User: How does a nanobody grip a site crowded with positively charged arginine and lysine, with exposed loop backbone and little hydrophobic surface? The target is UPF0235 protein EVA20_04915 from Actinomycetota.

Target sequence: MVTTAREQRIQRNGFYHDRVPEFTITVRAKPGASRPRIGGAHGEPPELIVAVRETAASGRANAAIETAIATEFGIPPSMVDIRAGHAGRQKTVALYVPDGAAAQATLDRLLASGDD

Starting nanobody: QVQLVESGGGSVQAGGSLRLSCAASGKTHSIKQMGWFRQAPGKEREGVAALRTDDGSTYYADSVKGRFTVSLDNAKNTVYLQMNSLKPEDTALYYCAADDVGSIDPLNPEGYDYWGQGTQVTVSA

Predicted structure:
């Protein structure tokens, strides 16, 4: 899945921050995974696989997904926002990153990593 | 994409045997677990048997241990469920499922994105 970076205000500590571009990705969530990981592609067009140990039933899976994405893209969890699909396995996730090209390179690497 | 097609269902007398097959096609080398699930009328879908494709580990519901065997033929990308000593309680629609991520509980249907259409098994008293 190709994403487009957009500028958006981001709430942080009760205040919005201007001029941080938005980079949007589509994710296939795998709650209750035996081995947490982020990488590999699901479906066509490809969705990034994000596997977390937390189950959907626990109510903690979405936060774990945001944390996993934040770690891999090198940004704080507050800069990752699930915008759609909170209850589903397919999720639209916004990343607020200063360098969209670097984010795209990270996404491409992660999408390719599951083929082994 | 992965497509799953079940076959081998039918009617049998109690004490009989059936062998279910599930042929996988598409991006099959990415599959990390496969399982059989069943749903009887008025009941929730439940896990029956599953296996991990990487190390061959198998998992069984307590109700079928010793009677059912799950196996995988990698050359044909086909998982089998051998069902022996069948009971009327085994009557259900049987589904094959697969996923590209291994889950903590392979008998939990929430761990599977790919599903077949189901094949009916009916066991007469």
């Amino acid at each position: 899945m190709v994403t487009t970076a957009r500028e958006q205000r981001i709430q942080r500590n009760g205040f919005y921050h201007d001029r941080v571009p938005e980079f949007t990705i589509t994710v296939r969530a795998k709650p209750g995974a035996s081995r947490p990981r982020i990488g590999g592609a699901h479906g066509e067009p490809p969705e990034l696989i994000v596997a977390v140990r937390e189950t959907a039933a626990s109510g903690r899976a979405n936060a774990a997904i945001e944390t996993a994405i934040a770690t891999e893209f090198g940004i704080p969890p507050s800069m990752v926002d699930i915008r759609a699909g909170h209850a589903g396995r397919q999720k639209t996730v916004a990343l607020y990153v200063p360098d969209g090209a670097a984010a795209q390179a990270t996404l491409d690497r992660l999408l390719a990593s599951g083929d082994d | 994409q992965v497509q799953l097609v079940e076959s081998g269902g039918g009617s049998v007398q109690a004490g009989g045997s059936l062998r279910l097959s599930c042929a996988a096609s598409g991006k099959t080398h990415s599959i990390k677990q496969m399982g059989w699930f069943r749903q009887a009328p008025g009941k929730e879908r439940e896990g029956v048997a599953a296996l991990r494709t990487d190390d061959g580990s198998t998992y069984y519901a307590d109700s079928v241990k010793g009677r059912f065997t799950v196996s995988l033929d990698n050359a044909k990308n086909t998982v089998y469920l051998q069902m022996n000593s069948l009971k009327p309680e085994d009557t259900a629609l049987y589904y094959c499922a697969a996923d590209d991520v291994g889950s903590i509980d392979p008998l939990n249907p929430e761990g599977y994105d790919y599903w077949g259409q189901g094949t009916q098994v009916t066991v007469s008293a």

Advisor: The starting design relies mainly on its CDR3 loop. Its Asp99, Asp100 and Asp113 form salt bridges with target Lys30, while its Val101, Gly102 and Ile104 lie along the target loop from Gly32 to Ser34. Numbering is sequential along each chain and follows no antibody scheme. All structures and outcomes here are computed predictions, and none comes from an experiment.

User: Is complex formation favoured or disfavoured by changing binder aspartate 100 to methionine and aspartate 113 to tyrosine?

Advisor: Disfavoured, in the prediction, so the starting design stays. Asp100 pairs with target Lys30, and Asp113 with target Arg28, Lys30 and Arg89. Removing two negative charges probably hurts, but the candidate has no reliable modelled placement, and neither substitution can be blamed alone.

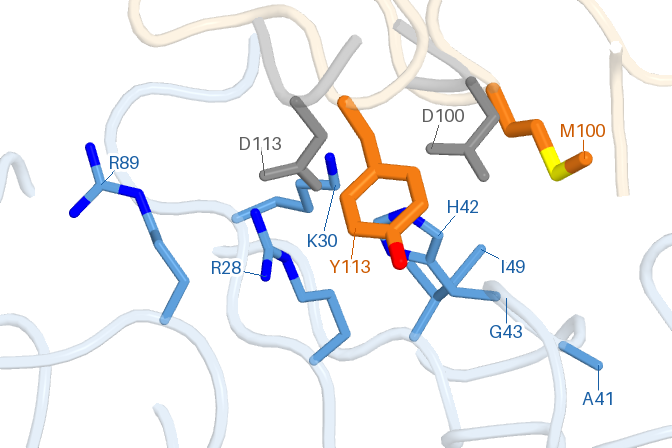
Aspartate 100 to methionine and aspartate 113 to tyrosine, with old side chains gray, new ones orange and target residues blue, including Arg28, Lys30, His42 and Arg89. Only one of the repeated predictions is pictured each time, with dashes for its possible hydrogen bonds; only those that persist from model to model count as bonds in the text.

User: Does aspartate 113 to glutamate reduce the binder's affinity?

Advisor: Yes, it reduces predicted affinity. Glutamate keeps the charge but adds a methylene, and the binding arrangement becomes uncertain. Aspartate's fit among target Arg28, Lys30 and Arg89 may depend on length as well as charge.

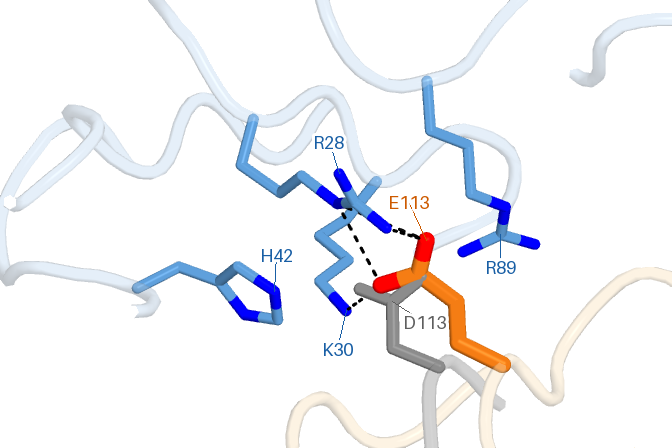
Aspartate 113 to glutamate, beside target Arg28, Lys30, His42 and Arg89.

User: What happens to binding with aspartate 100 to threonine and serine 103 to threonine?

Advisor: Predicted binding gets much weaker. Threonine cannot replace Asp100's salt bridge to target Lys30, whereas binder Ser103 only grazes the target loop. The lost charge is a plausible cause, though the substitutions come together and their new contacts cannot be assigned.

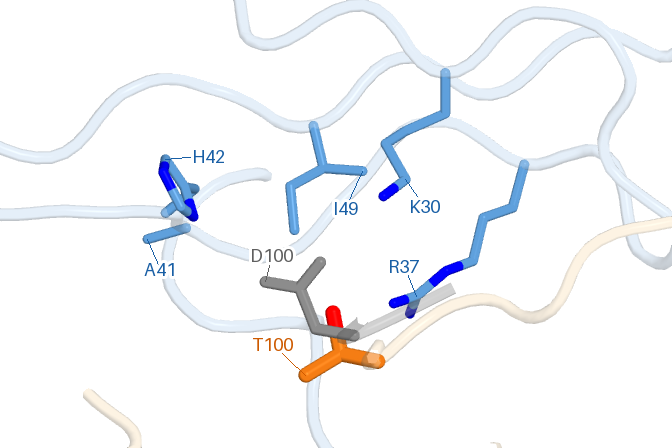
Aspartate 100 to threonine, near target Lys30, Arg37, His42 and Ile49.

User: Is the candidate with tyrosine 112 to phenylalanine a better binder than the best design so far?

Advisor: No, they are predicted to be on par. In CDR3, Tyr112 brushes target Arg89, and Phe112 makes a backbone hydrogen bond to it. Elsewhere, binder Lys27 loses its salt bridge to target Asp115, and binder Asp99 its packing against target Lys30. Tyrosine stays.

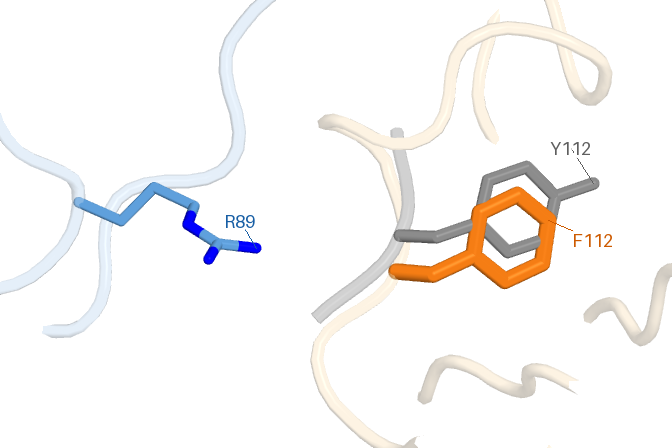
Tyrosine 112 to phenylalanine, beside target Arg89.

User: Is complex formation favoured or disfavoured by aspartate 100 to glutamate?

Advisor: Strongly favoured in the prediction, making this the best design so far. Glu100 keeps the salt bridge to target Lys30 and the backbone hydrogen bond to target Arg37. It also hydrogen bonds to target His42 and rests against both that ring and target Ile49. The extra methylene apparently lets one side chain reach a second patch while keeping its charge partner.

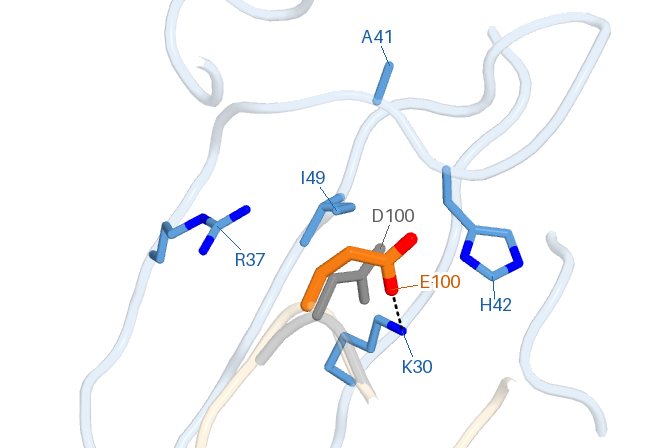
Aspartate 100 to glutamate, among target Lys30, Arg37, His42 and Ile49.

User: With Glu100 carried forward, does aspartate 54 to tryptophan reduce affinity?

Advisor: No, predicted affinity stays about the same. This CDR2 position trades a salt bridge with target Arg35 for packing against it. Aromatic rings can lie favourably against arginine, so the exchange may be roughly even. Asp54 stays.

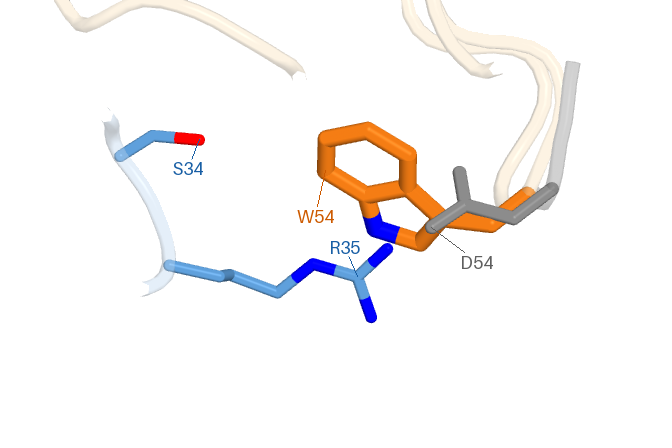
Aspartate 54 to tryptophan, near target Ser34 and Arg35.

User: What happens if we go with arginine 52 to histidine and aspartate 99 to tryptophan?

Advisor: Binding is predicted to get far weaker. Arg52 in CDR2 sits near the like charge of target Arg35, while binder Asp99 packs and pairs with target Lys30. Losing that pair may outweigh any relief of repulsion, but there is no dependable structure of this candidate to check.

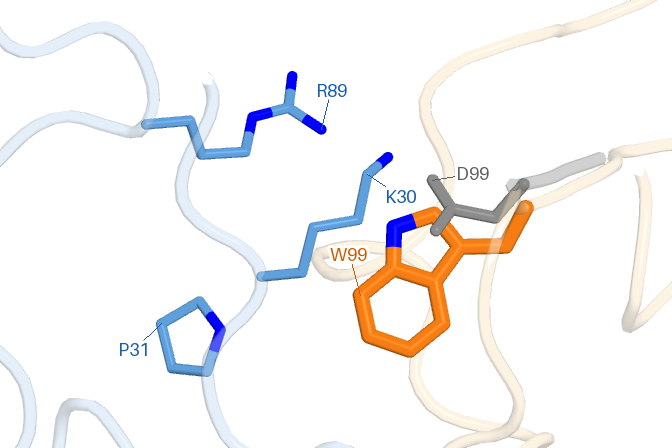
Aspartate 99 to tryptophan, near target Lys30, Pro31 and Arg89.

User: Does glutamate 100 to threonine with glutamate 110 to tryptophan make a better binder?

Advisor: No, a much poorer one by prediction. Thr100 gives up the bonds to target Lys30, Arg37 and His42 and only skims the surface. Trp110 in CDR3 keeps the backbone hydrogen bond to target Arg89 and adds packing against target Pro31. The contacts suggest position 100 is the problem, although this pair does not isolate it.

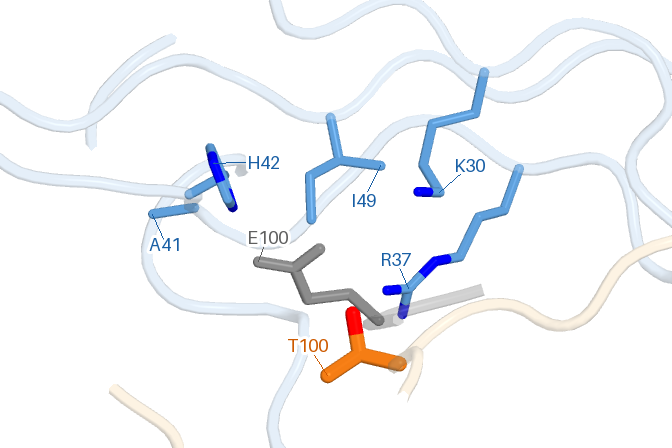
Glutamate 100 to threonine, near target Lys30, Arg37, His42 and Ile49.

User: Is complex formation favoured or disfavoured by arginine 52 to aspartate?

Advisor: Neither; modelled formation is essentially unaffected. A like-charge encounter with target Arg35 becomes a salt bridge, but other contacts slip, including binder Glu100's backbone hydrogen bond to target Arg37. Gains and losses may cancel, and Arg52 stays.

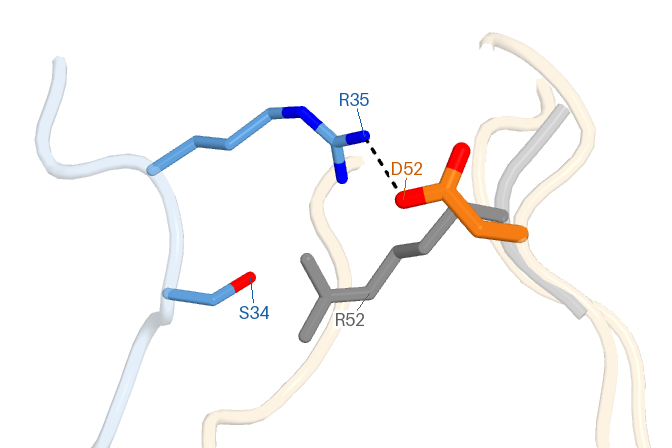
Arginine 52 to aspartate, beside target Ser34 and Arg35.

User: Does isoleucine 104 to glutamine reduce affinity?

Advisor: No, it raises predicted affinity, and Gln104 joins Glu100 in the best design so far. Like isoleucine, it makes a backbone hydrogen bond with target Gly32 and lies against target Gly32 and Ala33. It loses packing against target Ser34 but gains hydrogen bonds to the backbone of target Ala33 and Arg53. An amide probably suits these exposed peptide groups better than a hydrocarbon does.

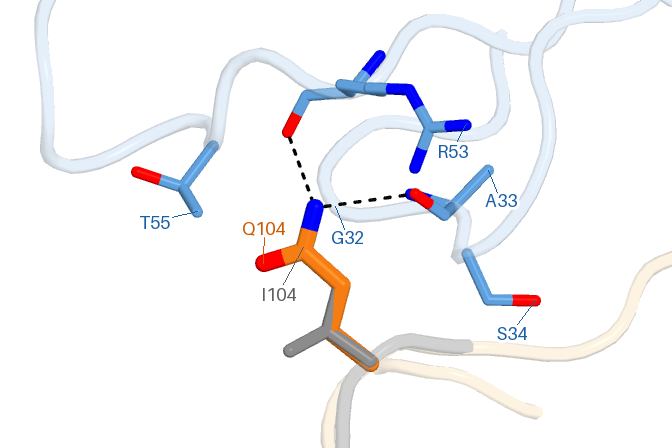
Isoleucine 104 to glutamine, beside target Gly32, Ala33, Ser34 and Arg53.

User: What happens to binding with serine 103 to glutamine?

Advisor: It is predicted to be roughly unchanged, so serine stays. Both residues only brush the target's Gly32 to Ser34 loop. Glutamine also reaches toward target Pro31 and Arg89, but gains no firm contact there.

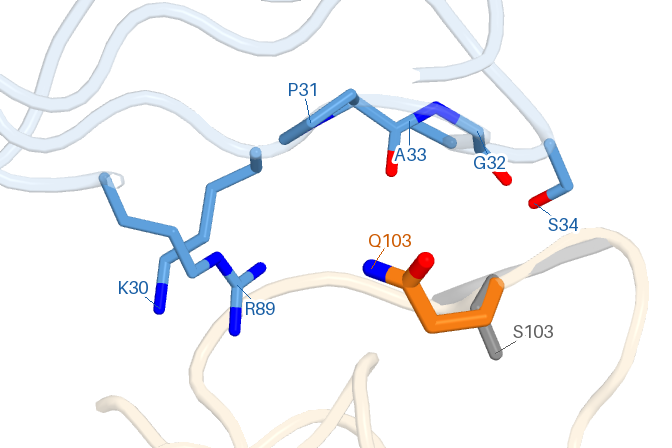
Serine 103 to glutamine, near target Lys30 through Ser34 and Arg89.

User: Is the candidate with valine 101 to isoleucine a better binder?

Advisor: No, it is predicted to be far poorer. Valine nestles against target Lys30, Ala33 and Ala51. Isoleucine leaves Ala33 and meets target Arg37 and Ile49, while binder Glu100 loses its backbone bond to Arg37 and its packing against target His42. One extra carbon seems enough to disturb the neighbouring residue's fit.

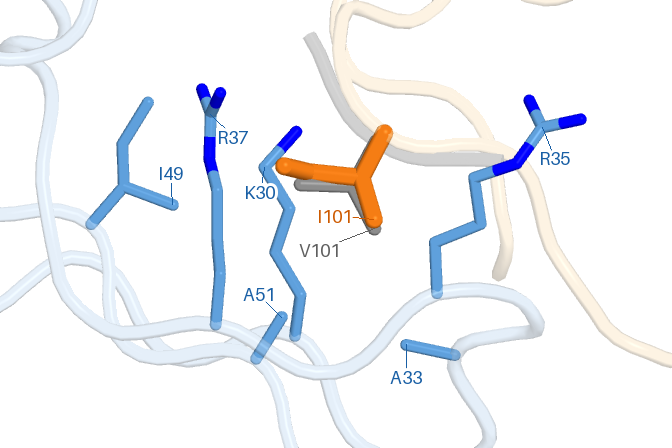
Valine 101 to isoleucine, among target Lys30, Ala33, Arg37, Ile49 and Ala51.

User: Is complex formation favoured or disfavoured by lysine 27 to valine with aspartate 99 to tryptophan?

Advisor: Heavily disfavoured, as computed. Lys27 in CDR1 hardly reaches target Ala41, and valine makes no lasting contact. Trp99 still lies against target Lys30 but cannot form the salt bridge, and binder Val101 loses its packing against target Ala33 and Ala51. Both Trp99 candidates fare badly, which casts suspicion on it, though each carries a second substitution.

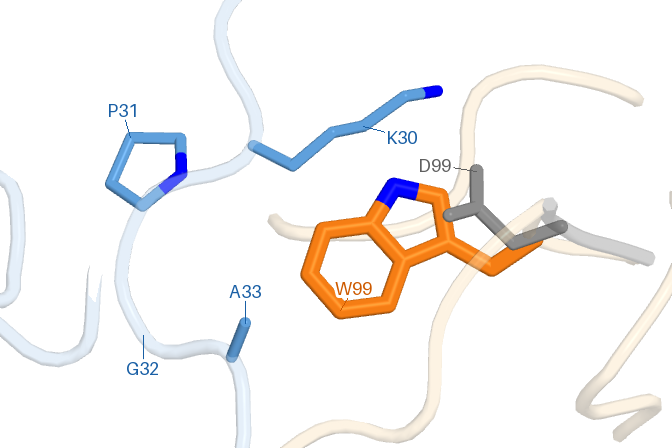
Aspartate 99 to tryptophan, beside target Lys30, Pro31, Gly32 and Ala33.

User: Does glycine 102 to glutamate with glutamate 110 to aspartate reduce affinity?

Advisor: No, predicted affinity rises, and both substitutions enter the best design so far. Glu102 preserves glycine's backbone hydrogen bonds with target Ser34 and adds a salt bridge to target Arg35. Asp110 keeps the backbone bond to target Arg89. The new charge pair is an appealing explanation, but neither substitution is assessed alone.

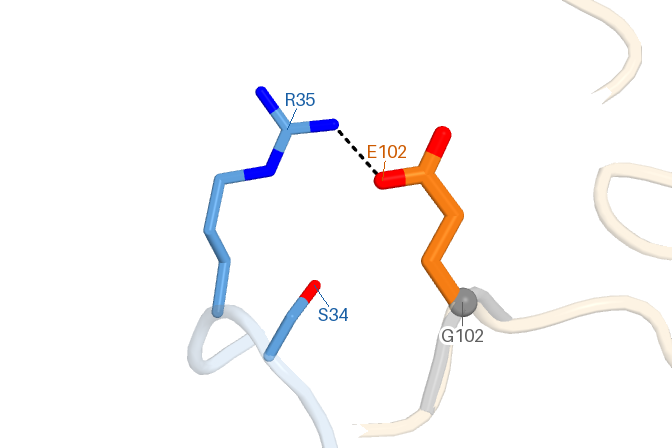
Glycine 102 to glutamate, beside target Ser34 and Arg35.

User: What happens if we go with glutamate 100 to methionine?

Advisor: Modelled binding gets weaker. Methionine retains the backbone bond to target Arg37 and packing against target Ile49, but loses the salt bridge to target Lys30 and the contacts with target His42. Length without a carboxylate appears insufficient.

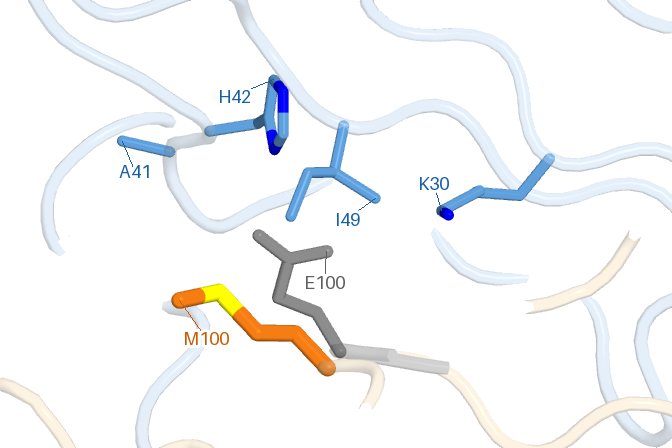
Glutamate 100 to methionine, near target Lys30, His42 and Ile49.

User: Does glutamate 100 to isoleucine give a better binder than the best design so far?

Advisor: No, it is expected to bind more poorly, so Glu100 stays. Isoleucine also holds on to target Arg37 and Ile49 while giving up target Lys30 and His42. A second hydrophobic replacement thus supports the inference that glutamate's polar contacts matter.

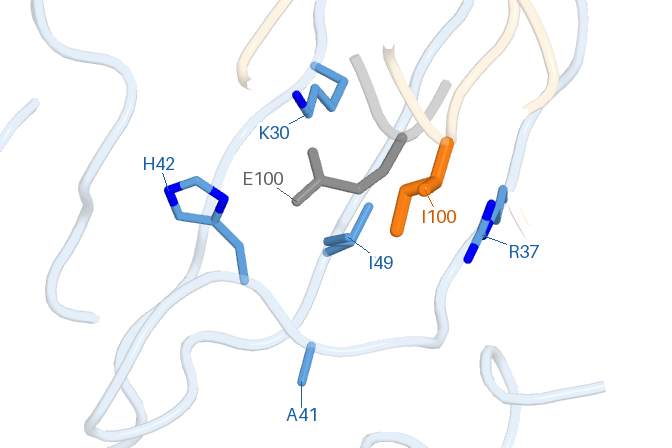
Glutamate 100 to isoleucine, near target Lys30, Arg37, His42 and Ile49.

User: Is complex formation favoured or disfavoured by serine 103 to leucine with aspartate 113 to arginine?

Advisor: Strongly disfavoured in the prediction. Binder Ser103 has little contact to lose, but arginine at 113 puts a positive charge where aspartate pairs with target Arg28, Lys30 and Arg89. Repulsion is a reasonable inference, although no trustworthy arrangement emerges and leucine may contribute.

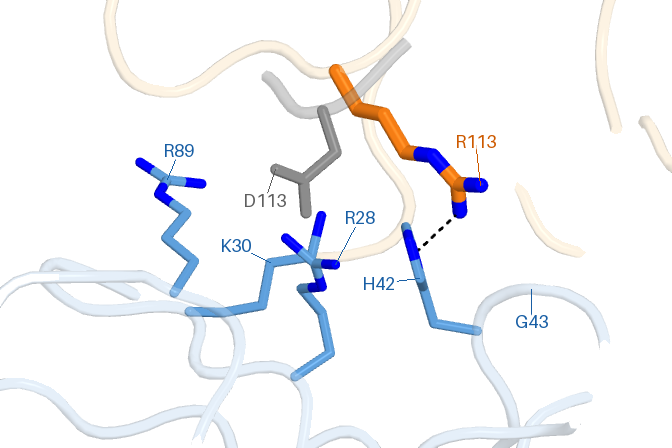
Aspartate 113 to arginine, among target Arg28, Lys30, His42 and Arg89.

User: Does aspartate 99 to asparagine with glutamate 102 to aspartate reduce affinity?

Advisor: Yes, it reduces predicted affinity, and neither is kept. Asp99, which by now forms salt bridges with target Lys30 and Arg89, gives way to a neutral amide that only hydrogen bonds to Lys30. Asp102 keeps the backbone bonds to target Ser34 but loses the bridge to target Arg35, presumably for lack of reach. Either loss could matter.

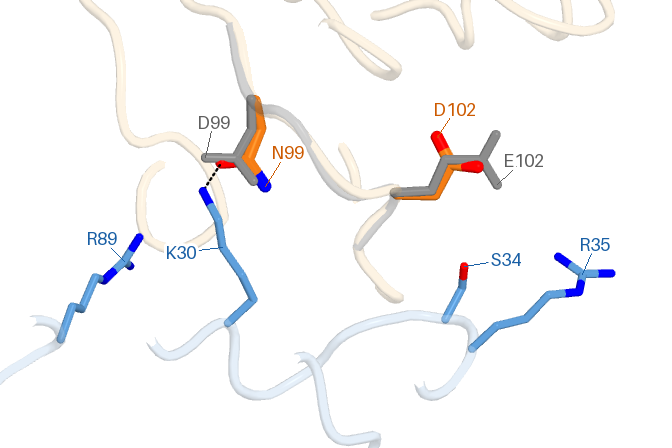
Aspartate 99 to asparagine and glutamate 102 to aspartate, with target Lys30, Ser34, Arg35 and Arg89.

User: Which design comes out best overall?

Advisor: The one combining aspartate 100 to glutamate, glycine 102 to glutamate, isoleucine 104 to glutamine and glutamate 110 to aspartate. It is predicted to bind far better than the start, with a confidently modelled interface.

Final nanobody: QVQLVESGGGSVQAGGSLRLSCAASGKTHSIKQMGWFRQAPGKEREGVAALRTDDGSTYYADSVKGRFTVSLDNAKNTVYLQMNSLKPEDTALYYCAADEVESQDPLNPDGYDYWGQGTQVTVSA

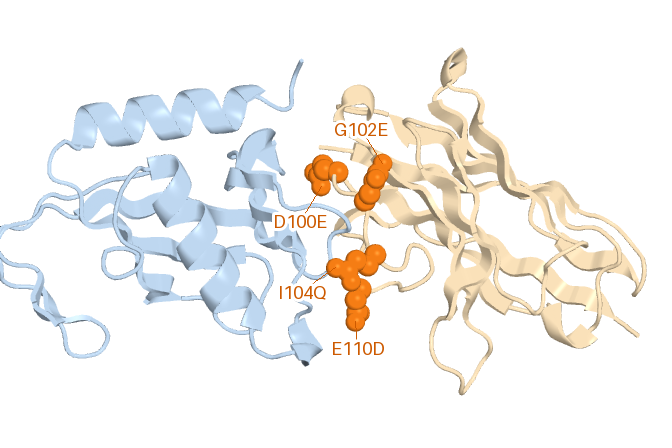
The whole final complex, with the target pale blue, the binder pale orange and the side chains that differ from the start as orange spheres.

User: What does this target want from a binder?

Advisor: The predictions favour an acidic CDR3 with side chains of suitable length. Binder Asp99, Glu100 and Asp113 gather around target Lys30. Position 100 prefers the longer glutamate, which also reaches target His42 and Ile49, whereas 113 prefers the shorter aspartate, which also pairs with target Arg28 and Arg89.

Along the target loop, they favour a compact valine at binder position 101 and a glutamine at 104 that bonds to exposed backbone. Binder Glu102, paired with target Arg35, is favoured together with binder Asp110. The single substitutions at binder positions 52, 54, 103 and 112 make little difference, even when one adds a salt bridge.

The predictions argue against removing or reversing the charges around target Lys30, putting a hydrophobic residue at binder position 100, or enlarging binder Val101 or Asp113 by even one carbon.